# Reading a minibinder interface on a DUF3630 family protein

The target was a DUF3630 family protein from Chitinophagaceae, possibly a single domain of it: MNPTLRNHVGYNEAVLDDDASYEKFHRWADVIADKLKISFTKKLDDFEALYWDFIYKGTALTLSFNIFNGISVFPSLEEKSEHFENAAIAELVDALKDADPGEA

The starting design was a helical minibinder of 78 residues: MSVKEIIREKMGGEFSRPEKEFLRKMRESGDPKDFDEFREEVNELVDRVSEELDEENAERLREVFREYLDRAEKKVFQ

Folding the sequences together gives this model.
């Protein structure tokens, strides 16, 4: 499944996998770190979910997994300008379109 | 339409941000009031989505989230 863009009121979300596992989350984390040249700054691992923060193009983003929505990326904070945050998500979707985290 | 498809189509990331914020607050303070606020947010979202569903699917959606919230409560109060 290729990453797709999902729009919400006030922010965009990059959908990486609708039906995923903890293992696939870690594979996506490795792909993101390698392809986007980032490091995760804060990791929240608790209660059936993972939320890992990183900086991409000057924007704070969160890689997320939960049992309902699978794996996605969204802006960590609603700050300064929604325009730049939404652009960063769109650039991320494009940068990952050829990514292969492996089979689910 | 399955409950999983309903959640993906009608809730999406509207659940993820509240969950992240709840888990962050619980890690920092552990205040039971933060769980009460999260439960209300989730129930409000479920109620809103349920209005778009037939009665059978609405009940299935409510049951899934009731079970989820029961697990979250046990985690908080252990």
């Amino acid at each position: 499944m290729n990453p797709t863009l999902r729009n919400h009121v006030g922010y965009n979300e990059a959908v990486l996998d609708d039906d995923a596992s903890y293992e696939k989350f870690h594979r996506w984390a490795d792909v993101i770190a390698d392809k986007l040249k980032i490091s995760f700054t804060k990791k929240l691992d608790d209660f059936e979910a993972l939320y890992w923060d990183f900086i991409y193009k000057g924007t704070a983003l969160t890689l997320s997994f939960n049992i309902f929505n699978g794996i996605s990326v969204f802006p960590s904070l609603e700050e300064k300008s929604e325009h730049f945050e939404n652009a960063a998500i769109a650039e991320l979707v494009d940068a990952l379109k050829d990514a292969d985290p492996g089979e689910a | 339409m399955s409950v999983k498809e309903i959640i993906r189509e009608k809730m999406g990331g509207e659940f993820s941000r509240p969950e992240k914020e709840f888990l962050r607050k619980m890690r920092e303070s552990g205040d039971p009031k933060d769980f009460d606020e999260f439960r209300e947010e989730v129930n409000e979202l479920v109620d809103r989505v349920s209005e778009e569903l037939d009665e059978e699917n609405a009940e299935r959606l409510r049951e899934v989230f009731r079970e989820y919230l029961d697990r979250a409560e046990k985690k908080v109060f252990q």

## The site

The site combined strands bearing target L44, Y51, D53, T62 and F74 with loops bearing target F47 and F68. Binder helix 2 lay along the strands, helix 4 covered both loop phenylalanines, and helix 1 reached target D18, D19 and F68.

All structures and binding outcomes here were computational predictions, and none was measured. Each trial mutated the binder and compared it with the baseline, the best design up to that point, initially the starting design.

## Helix 2 and its neighbours

Trial 1 introduced E28P and ranked far lower. Binder E28, in helix 2, had only grazed target K42, yet the variant could not be placed on the target with confidence. Proline lacks the backbone NH needed for helical hydrogen bonding, so a disturbed helix seemed a likelier cause than the lost contact.

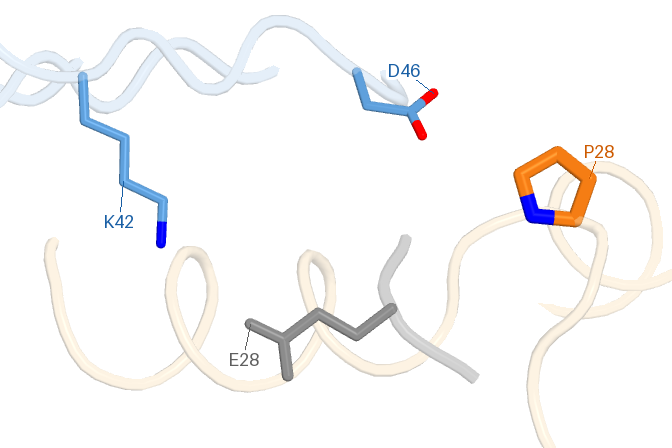
E28P near target K42 and D46, overlaid on the baseline pose, with the old side chain gray, the new one orange and target residues blue. Here and below, any dashes link polar atoms that lie close in one sampled model; some don't hold up in repeat predictions, and the text doesn't count them.

In trial 2, R17Q with F65Y ranked far lower, leaving no reliable model of the complex. Binder R17 in helix 2 had rested against target Y11, F74 and E78, and binder F65 in helix 4 against target F68. Glutamine shortened one side chain and removed its charge, while tyrosine added a hydroxyl to a nonpolar contact. Either could have been responsible.

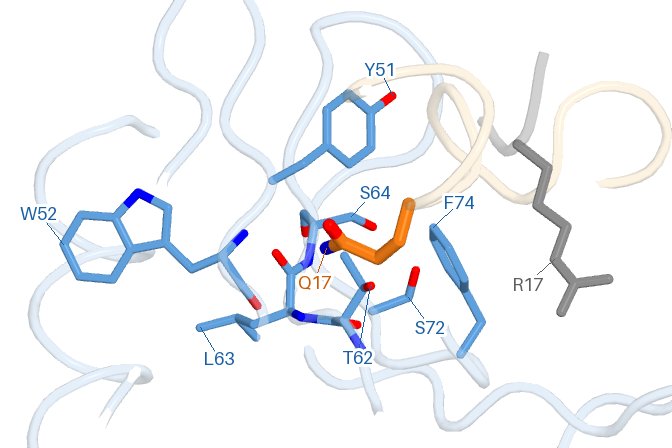
R17Q overlaid on the baseline pose, with target Y51, T62 and F74.

Trial 3 paired R24V with R27W, both in helix 2, and the design ranked far lower. Binder R24 had brushed target K42 and L44, whereas binder R27 had hydrogen-bonded to the backbone of target K43 and leaned on L44. The variant's binding mode was uncertain. Valine suits helices poorly and tryptophan lacks arginine's flexibility, but their effects were not separated here.

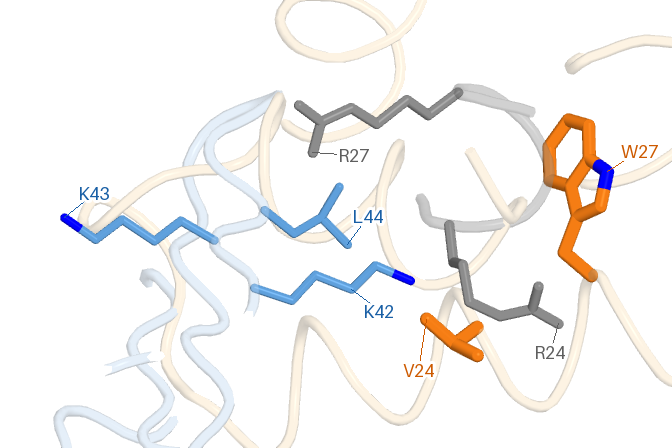
R24V and R27W overlaid on the baseline pose, beside target K42, K43 and L44.

R17D and R24Q, in trial 4, also ranked far lower and gave no dependable pose. Aspartate would offer little surface to target Y11 and F74 and could be repelled by target E78. That made binder position 17 a plausible suspect, although the change at the lightly engaged position 24 could not be excluded.

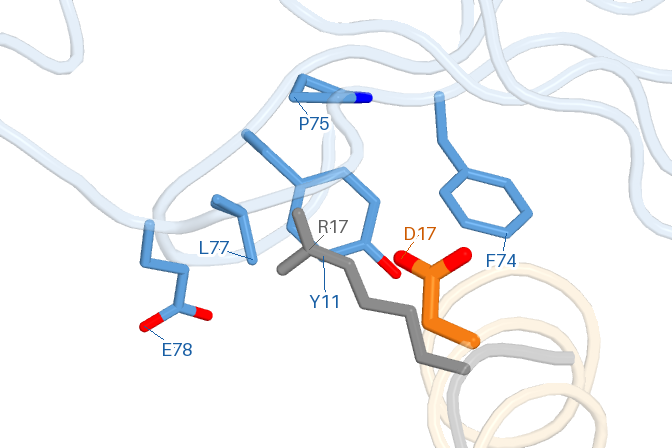
R17D overlaid on the baseline pose, near target Y11, F74 and E78.

Trial 5 changed a single residue, K20E, and ranked far lower. From the middle of helix 2, binder K20 had laid its hydrocarbon chain against target Y51, T62 and F74, hydrogen-bonded to T62 and formed a salt bridge with D53. No trustworthy complex emerged with glutamate, probably because it turned attraction to target D53 into repulsion.

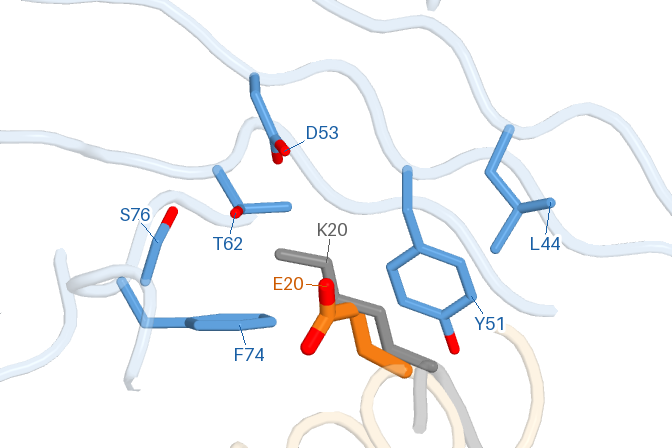
K20E among target Y51, D53, T62 and F74.

The combination of E14K and R27M in trial 6 ranked far lower, with the binder's placement unresolved. Binder E14, early in helix 2, had made only glancing contact with target H8 and Y11. Methionine at binder position 27 could in principle still cover target L44, but could not donate a side-chain hydrogen bond to the backbone of K43. The charge reversal at position 14 remained another possible cause.

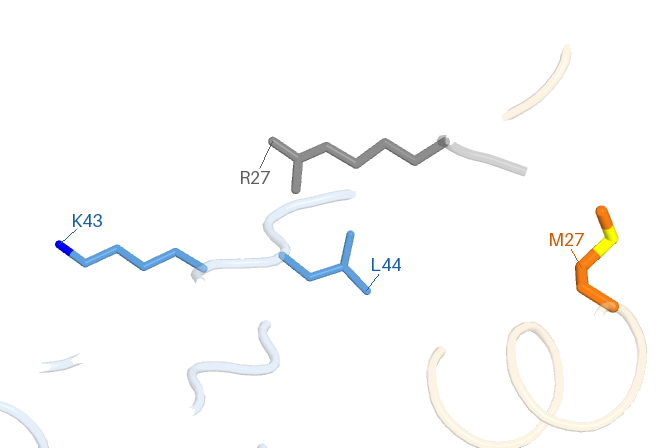
R27M overlaid on the baseline pose, next to target K43 and L44.

With G13D and K20Y, trial 7 ranked about level with the baseline and was not kept. Binder Y20 retained the lysine's packing against target Y51, T62 and F74, added L44, and replaced the salt bridge to D53 with a hydrogen bond. At the start of helix 2, binder G13 had skimmed target H8, Y11 and E13; aspartate pressed against H8 and E13, bringing like charges together. Binder R8 also gained a hydrogen bond to the backbone of target D18.

Gains and losses may have cancelled. Still, the result suggested that binder position 20 could do without a positive charge if it supplied packing surface and a hydrogen-bond donor.

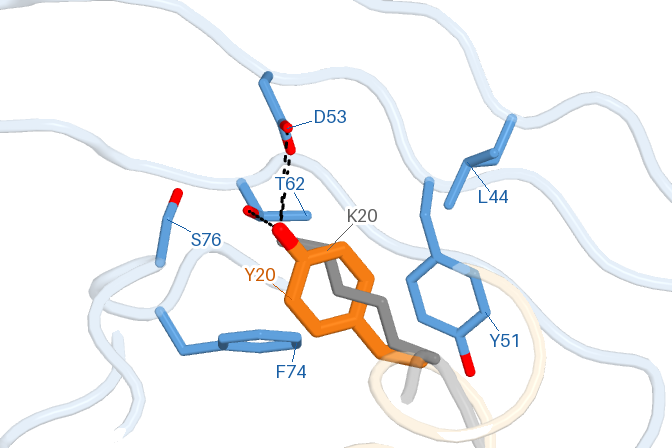
K20Y with target L44, Y51, D53, T62 and F74.

Trial 8 combined R17A and K20E, ranking far lower without a credible pose. Alanine removed most of the side chain that had met target Y11, F74 and E78. Since K20E alone had already produced such a drop, little could be learned about alanine here.

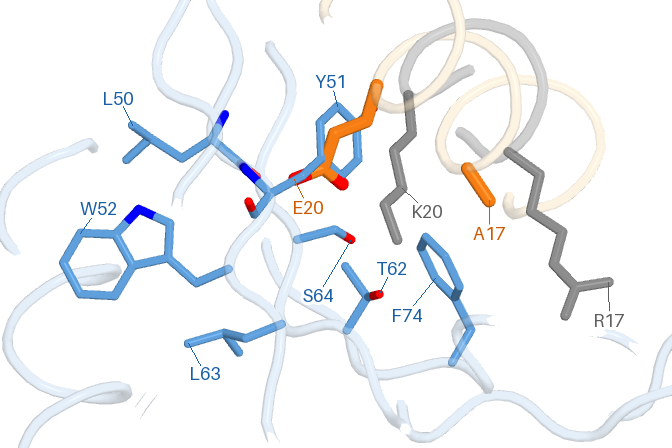
R17A and K20E overlaid on the baseline pose, with target Y51, T62 and F74.

R27A by itself ranked far lower in trial 9, and the complex was no longer predicted with confidence. Alanine is comfortable in a helix, so the likely cost lay at the interface: a methyl group could neither reach the backbone of target K43 nor cover L44 as arginine had.

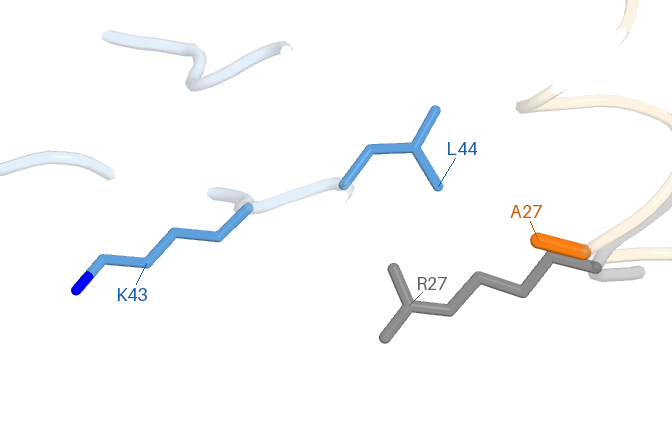
R27A overlaid on the baseline pose, opposite target K43 and L44.

Trial 10 brought together R17S and F65W, which ranked far lower and left the docking uncertain. Serine would give up much of the packing against target Y11 and F74, while tryptophan might crowd the space beside target F68. As in trial 2, the two binder positions could not be judged separately.

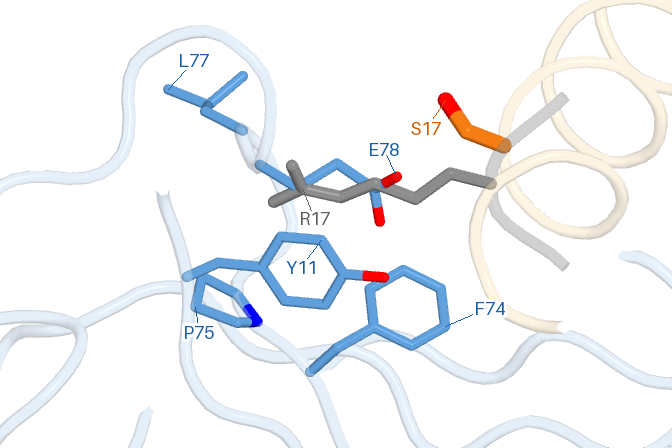
R17S facing target Y11, F74 and E78.

For R8Q with R27W, in trial 11, the ranking was far lower and no pose was well supported. Binder R8 in helix 1 had lain against target D18, and glutamine removed a positive charge beside that acid. The variant also lacked the arginine at the backbone of target K43, so R8Q could not be blamed on this evidence.

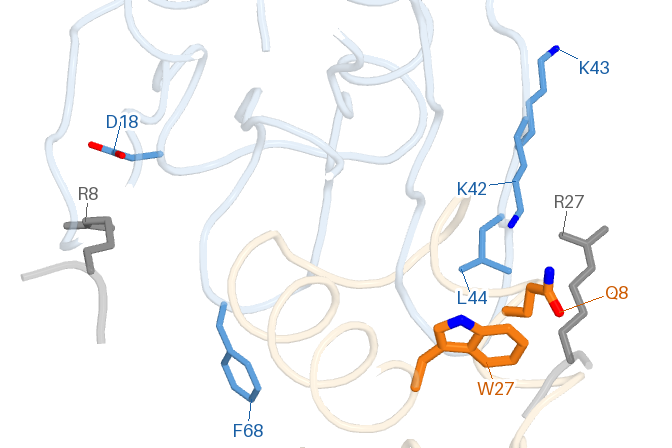
R8Q and R27W overlaid on the baseline pose, with target D18, K43 and L44.

Trial 12 tested R27Y alone. It ranked far lower, again without a convincing placement. Tyrosine is large and can donate a hydrogen bond, but its rigid ring presumably could not copy arginine's approach to target K43 and L44. Together with R27A, this suggested that binder position 27 needed arginine's particular reach and donor geometry.

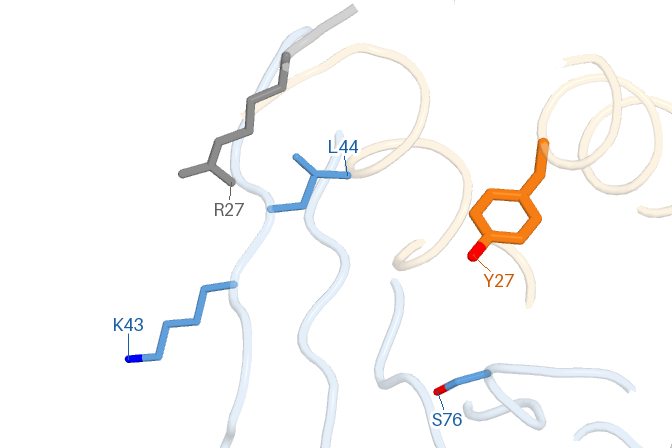
R27Y overlaid on the baseline pose, alongside target K43 and L44.

## Around target F68

I7L left the ranking essentially unchanged in trial 13 and was not adopted. From binder helix 1, leucine nestled against target F68 just as isoleucine had. This contact apparently accepted either branching pattern in a hydrophobic side chain of that size.

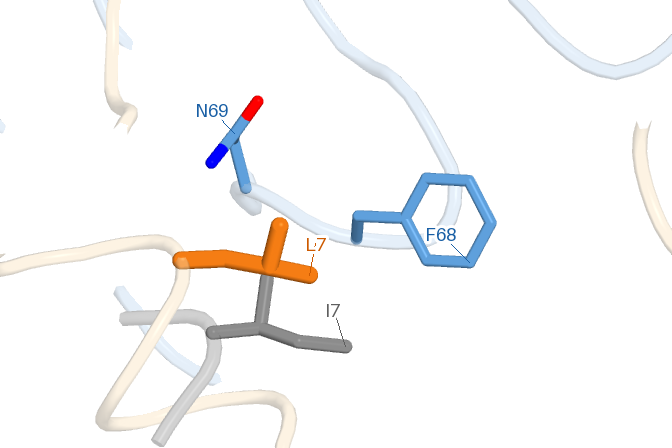
I7L beside target F68 and N69.

Trial 14, F15L with Y68I, ranked far lower and yielded no reliable arrangement of the two chains. Binder F15 in helix 2 had touched target N66 and F68, while binder Y68 in helix 4 had spanned target F47 and F68. Both replacements were hydrophobic but smaller, so the loss of broad ring surfaces was a reasonable explanation, though neither was tested alone.

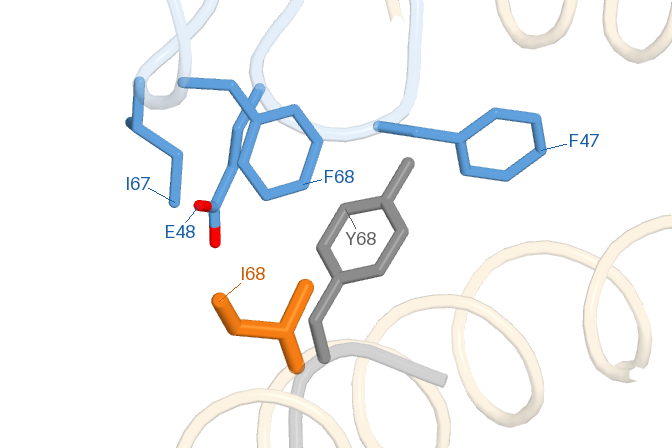
Y68I with target F47, E48, I67 and F68.

## The two ends of helix 2

In trial 15, L23M ranked higher and became the baseline. Binder L23 had sat against target L44 and Y51. Methionine kept those contacts and extended to D45, D46 and A49 in the intervening loop. Binder R27 also gained a salt bridge with target D45, and binder R71 settled against target E48. The longer, unbranched side chain probably followed this surface more closely than leucine could.

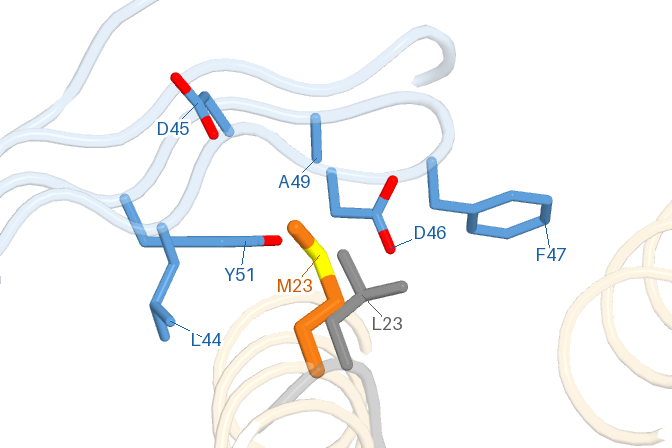
L23M among target L44, D45, D46, A49 and Y51.

Trial 16 added K10Y and G13L to that design and ranked higher, so both were carried forward. Binder K10 in helix 1 had made no lasting contact, and tyrosine only brushed target H8. In this baseline, binder G13 had made backbone hydrogen bonds to target H8 and Y11; leucine instead lay against target F74.

Nearby, binder E14 gained a hydrogen bond to target H8, and binder R17 one to the backbone of target S76. Packing was lost between binder R17 and target Y11, and between binder K20 and target F74. Leucine may have helped by covering an aromatic ring and stabilizing the helix, but the gain belonged to the pair.

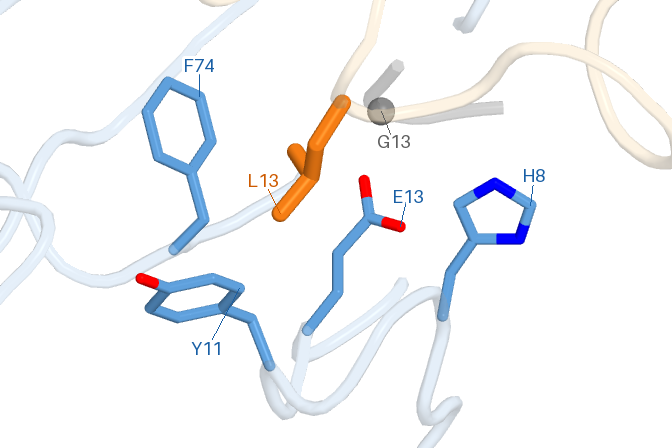
G13L with target H8, Y11, E13 and F74.

## Around target F47, F74 and Y51

F65M and K75R, both in helix 4, ranked about the same as the baseline in trial 17 and were left behind. Methionine preserved the contact with target F68. Arginine, like lysine, lay against target F47 and hydrogen-bonded to the backbone of D46. Binder G12 picked up a backbone hydrogen bond to target N69. Each replacement seemed to do its predecessor's job.

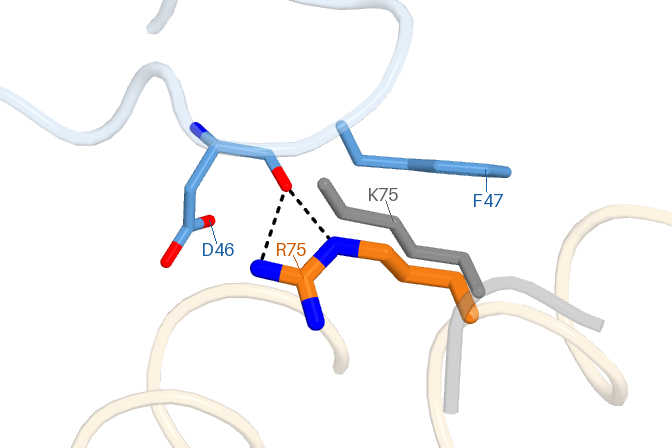
K75R next to target D46 and F47.

Trial 18 introduced R17F and D34H; the pair ranked higher and formed the new baseline. Binder R17 had contacted target F74, formed a salt bridge with E78 and hydrogen-bonded to the backbone of P75 and S76. Phenylalanine gave up those polar bonds and lay against target Y11 and F74. Binder position 34, in helix 3, had no persistent target contact before or after.

Elsewhere, binder F22 and V76 gained contact with target F47 as binder Y68 lost it, and binder M23 gained contact with target D46. Binder S16 lost its backbone hydrogen bond to target Y51, and binder R27 a salt bridge with target D46. A ring between two target aromatics offered a plausible explanation for the gain, although an indirect contribution from D34H remained possible.

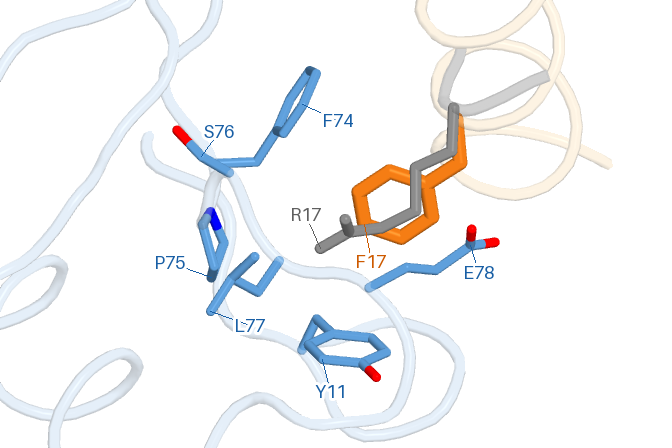
R17F with target Y11, F74, S76 and E78.

Trial 19 made two conservative mutations in helix 2, L13I and E19D, and ranked far lower. Binder L13 had rested on target E13 and F74, whereas isoleucine held no steady contact. Binder D19 kept the glutamate's hydrogen bond to target Y51 but lost its packing against the ring. Binder M11 and E14 also lost their hydrogen bonds to target H8, and E14 left target V9. Earlier branching at position 13, a shorter chain at 19, or both may have loosened the fit. Neither was kept.

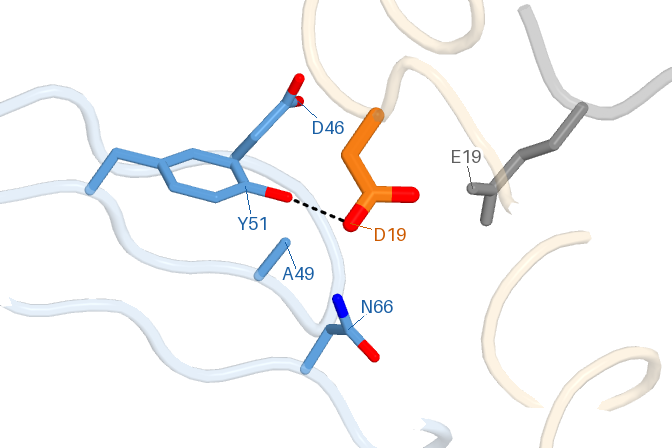
E19D near target D46, A49, Y51 and N66, with the baseline binder overlaid on the new pose.

## The assembled interface

The best design was that of trial 18, carrying K10Y, G13L, R17F, L23M and D34H. It ranked far higher than the starting design, and its interface was predicted with confidence.

Its sequence was: MSVKEIIREYMGLEFSFPEKEFMRKMRESGDPKHFDEFREEVNELVDRVSEELDEENAERLREVFREYLDRAEKKVFQ

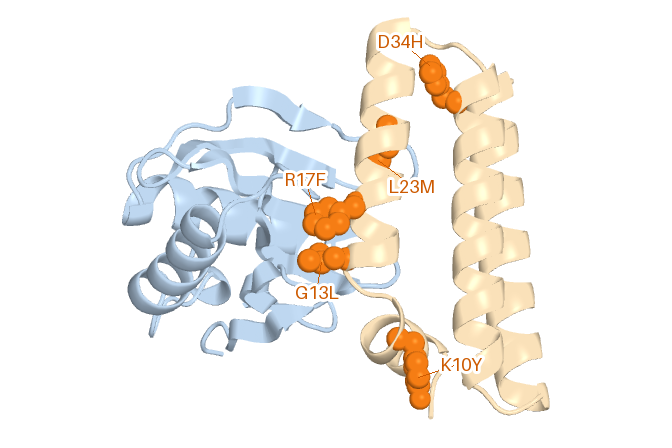
The whole final complex, with the target pale blue, the binder pale orange and side chains that differ from the start as orange spheres.

## What this target wants from a binder

The predictions favored hydrophobic coverage along binder helix 2, held in register by polar contacts. The clearest single gain was methionine at binder position 23, reaching from target L44 to Y51. Leucine at 13 and phenylalanine at 17 covered target F74, although each arrived with another mutation. Binder position 20 favored a long side chain with a donor for target D53, either lysine or possibly tyrosine, and position 27 favored arginine at the backbone of target K43. Binder S16 and E19 supplied hydrogen bonds to target N66 and N69, and to Y51, respectively.

Binder I7, F15, V64, F65 and Y68 surrounded target F68, while binder F22, M23, M26, K75 and V76 covered target F47. Similar side chains appeared acceptable at binder positions 7, 65 and 75.

The predictions argued against glutamate at binder position 20, proline at 28 and replacing R27. More tentatively, because the evidence came from paired mutations, they disfavored small or polar replacements at 17, shrinking the rings at 15 and 68, and combining isoleucine at 13 with aspartate at 19.